# Sequence changes in a nanobody designed against a putative anti-sigma regulatory factor

The target is a putative anti-sigma regulatory factor, a serine/threonine protein kinase from Cyanophyceae, and the sequence used may be a single domain of it. The site is a largely helical surface that mixes hydrophobic and charged side chains.

Target: MQSDFLIRQSSLQVTSDLKALETVLAWLEQFNHPDLTQETWWQYQVMVAEGFTNAARHAHQHLPTTTPILLEVHLYTQAIEIRIWDQGLPFDLPGKLADLLQQQPLLDPLEQESGRGLLFLHRLSDELSYSPVEPQGNCLLLRKYLVTAPAPYS

Starting nanobody (VHH, 121 residues): EVQLVESGGGLVQPGGSLRLSCAASGRTDSIYLMGWFRQAPGKGRELVASILAIGNIKYYPDSVEGRFTISRDNAKRMVYLQMNSLRAEDTAVYYCAADEGPFGPTDYDYWGQGTQVTVSS

Structure prediction before any mutation:
């Protein structure tokens, strides 16, 4: 296993209002830089947007829109980790994902609509977990490994 | 079933601007990703802009980044491509496209018939 060092960390708390996504994406801009490809930066944005939407639309579907969602991004030398805490009831997200992956070759596009964001999270992330946390709610963890550029003249 | 109709193409001088429009109709609530492609004579189609329904997250290849801007108006079911600082190499048929699925197939699910953009002195 390679050692990773933390380069940057930031947290943001927002409400469950879907309009807060603009604030979330603006906050995420601090993790963009010229060395990222446009594709990689796009992937970070999609992972955060779909993770936030999962918390706001699904985990909090029966909670007030004022219910907070906490986001945290850790940028390491060889990975980025995105954590999103919701206040919802426990949910078997890995089981739901497994069901979606088994059904996808057999479903028409309309039946796949409700799981589309979760499928994107699965496809874009190298690791994905969703676990209950103390004192309440759940944490969605998305991890993506970064490819380091070769050193010059090595 | 989604139908896409492009408009706004035409003849323009180098350095000029055009705004393309794409009207979407039918079952549009299922659309997750929309994009603009272009195809010059004798070349393959190339993506020039895309926009996700979620968060209006946008993507541009290097060839148009900084010059082209994609946007959408959900109430009007419209997607736009603002093209600035046009160059002769931007001459192509421009297609609007829409996708409902996760990334899997190489092509989008739905395509318009295209609109011609010609950049010449």

The binder starts with CDR2 lying across target L21, L25, W42 and V46, CDR1 against target E50 and R116, and CDR3 reaching target W42 and F120. Numbering is sequential along each chain and follows no antibody scheme. All structures are computed, so every effect on binding is a prediction rather than a measurement. Each variant is compared with the template, meaning the best design so far.

## S30H/I54H

Next to the template, S30H/I54H is predicted to bind far worse. In the template, CDR1 residue S30 touches target E113 and makes a backbone hydrogen bond to target R116, while CDR2 residue I54 nestles among target L21, A49, E50 and T53. The variant has no reliable pose. A polar histidine may suit the partly hydrophobic spot at 54 poorly, but the two changes cannot be separated.

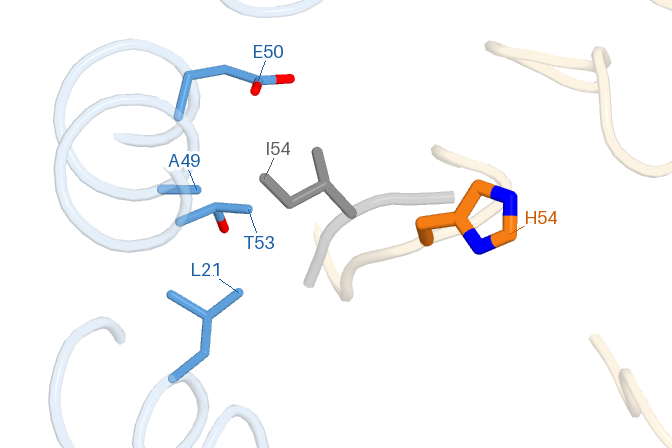
I54H laid onto the template's pose near target L21, A49, E50 and T53, with the old side chain gray, the new one orange and target residues blue. In every panel, a dashed line is a polar contact in that particular model; only those that persist from model to model count as bonds in the text.

## I57W

With I57W in place, modeled binding is much weaker. CDR2 residue I57 rests against target L25, Q45 and V46, whereas the tryptophan variant cannot be placed with confidence. The indole is probably too large for this space.

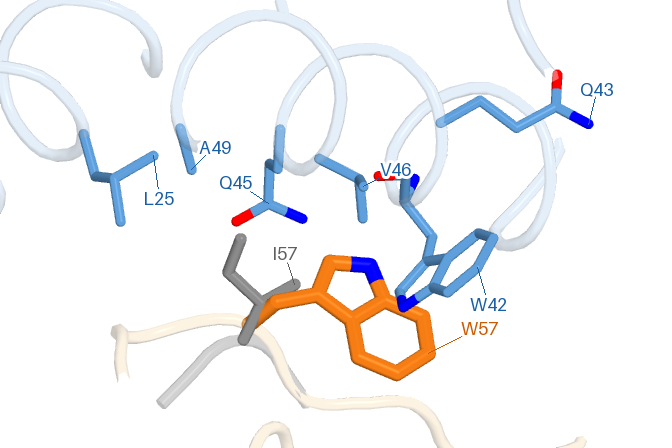
I57W laid onto the template's pose, with target L25, W42, Q45 and V46.

## I57S/F103E

Under I57S/F103E, predicted affinity drops sharply. The changes remove the isoleucine's contact surface and the CDR3 ring that meets target W42 and F120, and no dependable pose emerges. Serine and glutamate are likely poor partners for these hydrophobic patches, though either could account for the loss.

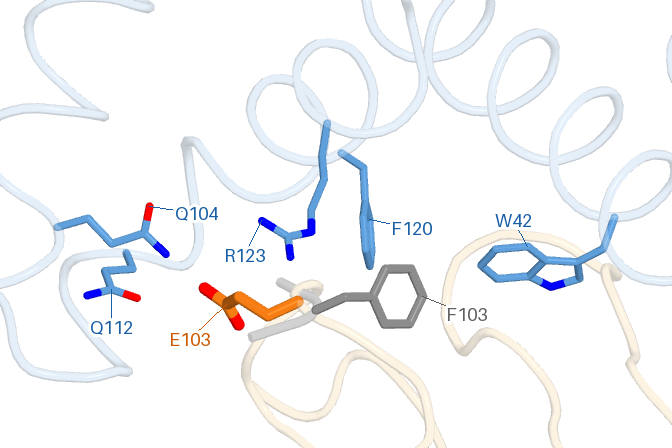
F103E laid onto the template's pose, with target W42, F120 and R123.

## Y32L

Y32L gives a loss in predicted affinity. CDR1 residue Y32 hydrogen-bonds to target E50 and lies against target E50, R116 and F120. With leucine, the binder adopts a different pose in which this position touches target A49 and E50. The missing hydrogen bond and aromatic surface may both matter.

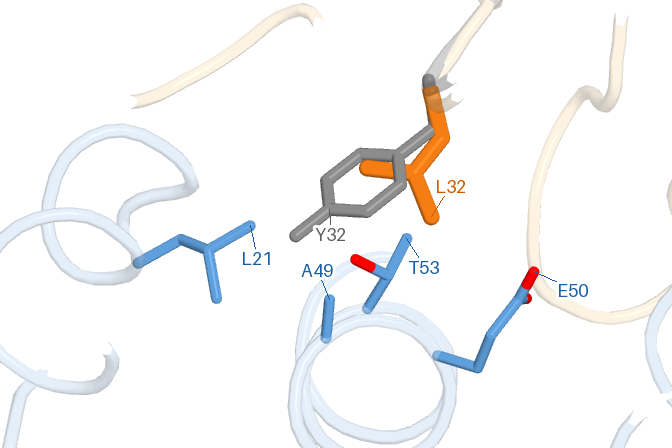
Y32L, with the template laid onto the new pose, near target L21, A49, E50 and T53.

## G101P

In the model, G101P leaves affinity about the same. CDR3 residue G101 only grazes target F120. Proline reaches target R116, but binder E100 loses its contact with target P109, so the effects may cancel. The change is not kept.

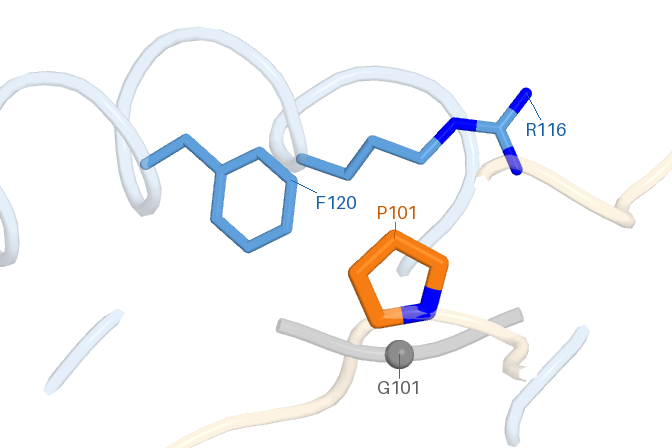
G101P beside target R116 and F120.

## Y32W/L52I

Y32W/L52I is predicted to underperform the template by a wide margin. Tryptophan replaces the tyrosine that bonds to target E50, and isoleucine moves the branch point of a CDR2 side chain that sits on target W42 and V46. The pose is uncertain, so the contacts cannot show which change is responsible.

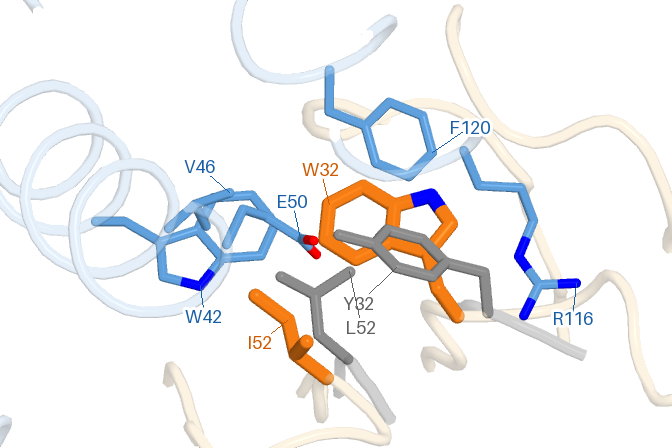
Y32W/L52I with target W42, V46, E50, R116 and F120.

## Y32F

Compared with the template, Y32F is expected to bind far worse. Phenylalanine retains the ring that meets target R116 and F120 and lacks only the hydroxyl, yet the variant has no trustworthy pose. This suggests that the hydrogen bond to target E50 anchors the binder, consistent with the losses in the leucine and tryptophan variants.

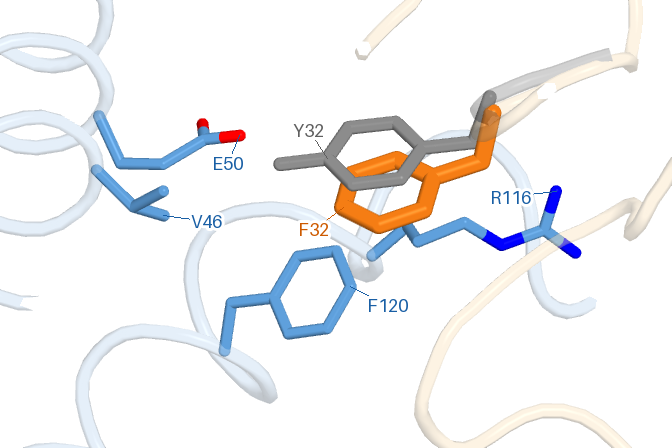
Y32F laid onto the template's pose, with target V46, E50, R116 and F120.

## I54Y

With I54Y, computed binding is much poorer. The isoleucine's fit among target L21, A49, E50 and T53 gives way to an unresolved pose. A bulky ring with a polar group probably fits badly here, which could also apply to the earlier histidine.

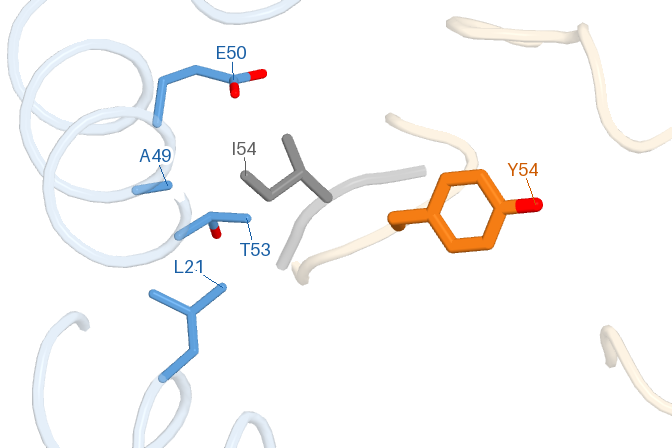
I54Y laid onto the template's pose, with target L21, A49, E50 and T53.

## S30R/F103Y

Under S30R/F103Y, predicted affinity holds roughly steady. Binder R30 loses target E113 but keeps the backbone hydrogen bond to target R116. Binder Y103 meets target L119 instead of W42 and F120. Nearby, binder P102 gains target R116 while binder E100 loses target P109. The exchange appears even, and the starting design remains the template.

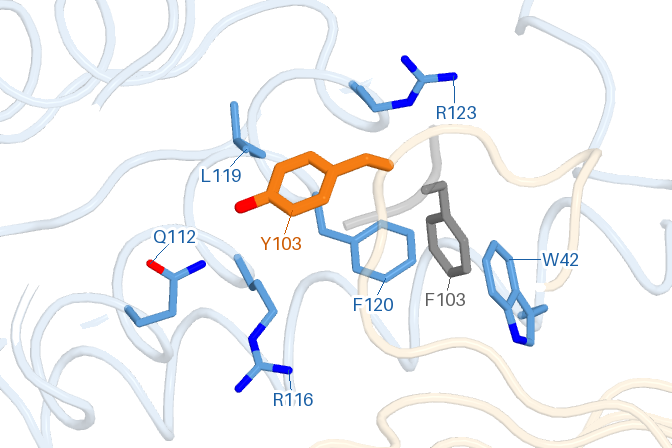
F103Y with target W42, R116, L119 and F120.

## L52V/G101E

L52V/G101E gives a gain in predicted affinity. The smaller V52 keeps target W42 but gives up target V46, and E101, like the glycine before it, only brushes target F120. Binder P102 now settles against target F120, while binder E100 leaves target P109. A better-seated CDR3 may explain the gain, but neither change is tested alone. This variant becomes the template.

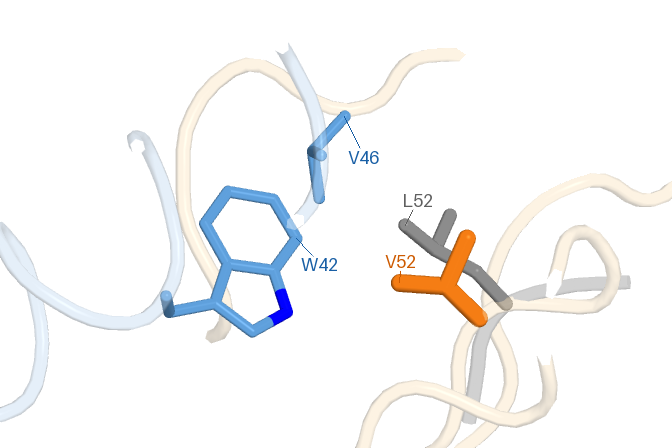
L52V beside target W42 and V46.

## Y59G

According to the model, Y59G greatly lowers affinity. CDR2 residue Y59 covers target Q38, E39 and W42, whereas glycine makes no lasting contact. Lost packing is the likely cause, perhaps compounded by a more flexible backbone.

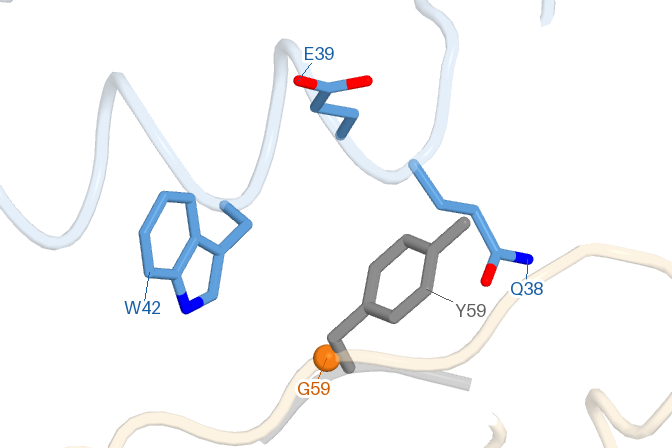
Y59G with target Q38, E39 and W42.

## I57L/P102S

I57L/P102S falls far short of the template in predicted binding. Leucine meets the same target residues as isoleucine: L25, Q45 and V46. Serine only skims target F120 and R123, where proline sits firmly on F120. Losing the rigid, nonpolar proline ring is a plausible cause, although the altered shape at 57 may contribute.

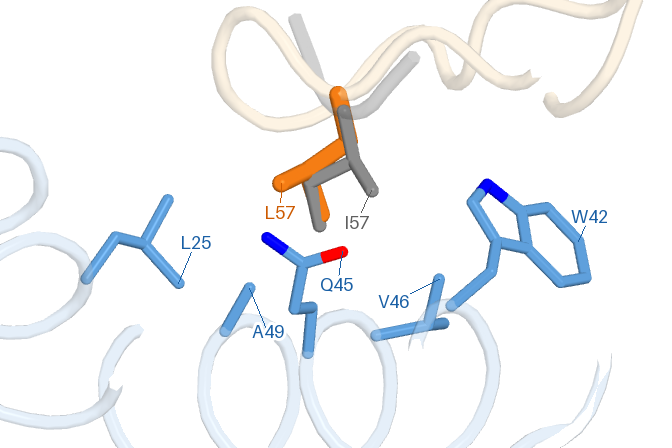
I57L with target L25, W42, Q45 and V46.

## S30Q/G55V

Relative to the template, S30Q/G55V is predicted to bind far worse. Binder S30 makes its backbone hydrogen bond to target R116, and CDR2 residue G55 lightly touches target L21 and L25. The variant finds no convincing pose. Valine may crowd that surface or strain the loop, but the glutamine cannot be ruled out.

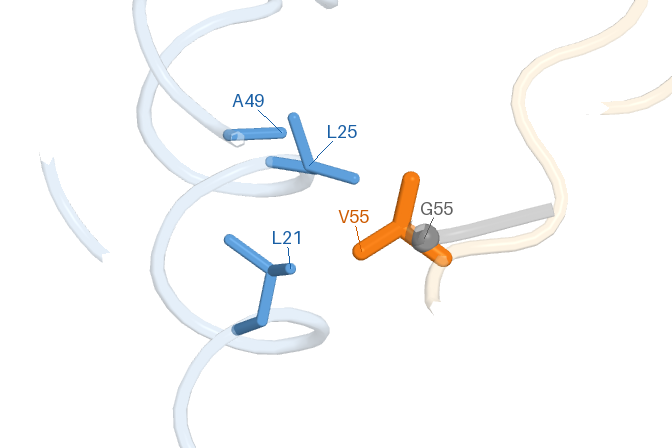
G55V near target L21, L25 and A49.

## G104S

With G104S in place, the binder is expected to bind better. The CDR3 glycine has no persistent target contact, and serine only just reaches target E39 and W42. Elsewhere, binder D62 regains a hydrogen bond to target Q38, and binder P102 adds contact with target V46. The benefit may therefore be indirect, through a less flexible loop. G104S joins L52V/G101E in the template.

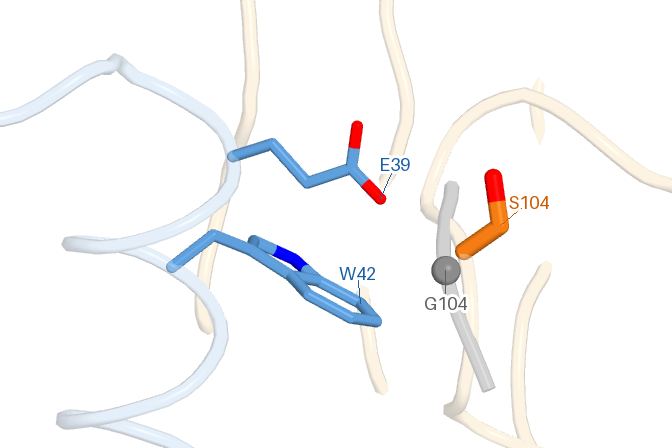
G104S beside target E39 and W42.

## F103Y/P105L

Under F103Y/P105L, predicted affinity goes up. In this template, binder F103 lies against target F120, R123 and L124 and makes a backbone hydrogen bond to target Q43, all of which tyrosine preserves. Binder L105 keeps the proline's contacts with target E39 and W42 and adds a backbone hydrogen bond to E39, possibly because leucine has the amide hydrogen that proline lacks. Binder Y59 loses target W42, and binder D62 loses its bond to target Q38. The new bond may outweigh these losses, but neither change is isolated. Both are kept.

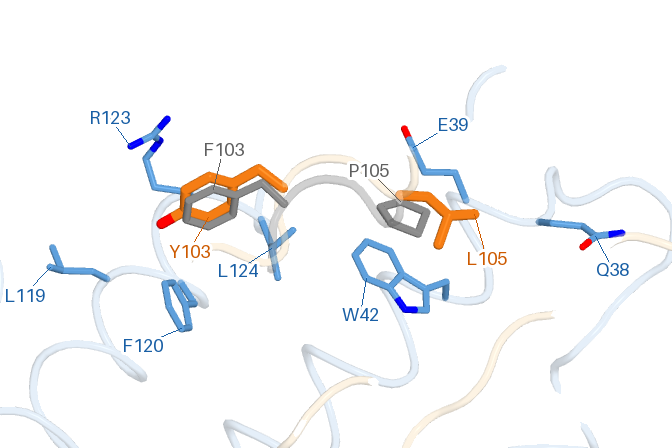
F103Y/P105L with target E39, W42, F120, R123 and L124.

## L52V/G101E/F103Y/G104S/P105L

The best design combines these five changes. It is predicted to bind far better than the starting nanobody, and its interface is modeled with confidence.

Final sequence: EVQLVESGGGLVQPGGSLRLSCAASGRTDSIYLMGWFRQAPGKGRELVASIVAIGNIKYYPDSVEGRFTISRDNAKRMVYLQMNSLRAEDTAVYYCAADEEPYSLTDYDYWGQGTQVTVSS

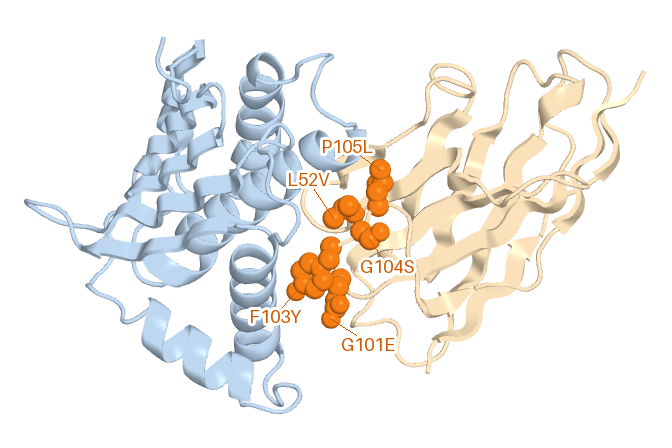
The whole final complex, with the target pale blue, the binder pale orange and the side chains that differ from the start as orange spheres.

## What the target wants from a binder

The predictions favor tyrosine at binder position 32, with its hydroxyl available to target E50 and its ring against target V46 and F120. In CDR2, they favor compact aliphatic side chains: V52 on target W42 and V46, I54 on target A49, E50 and T53, and I57 on target L25, Q45 and V46. Binder Y59 supplies packing and a hydrogen bond at target Q38.

CDR3 offers the most room for predicted improvement. The favored loop places P102 on target V46 and F120, an aromatic ring at 103 against target F120, R123 and L124, serine at 104, and leucine at 105 beside target W42. Its backbone hydrogen-bonds to target E39, Q43 and R116.

The predictions argue against removing the hydroxyl at binder position 32, placing large rings at 54 or 57, and stripping the side chain from 59. Valine at 55, serine at 57 or 102, and glutamate at 103 also look unfavorable, although each appears only alongside another change.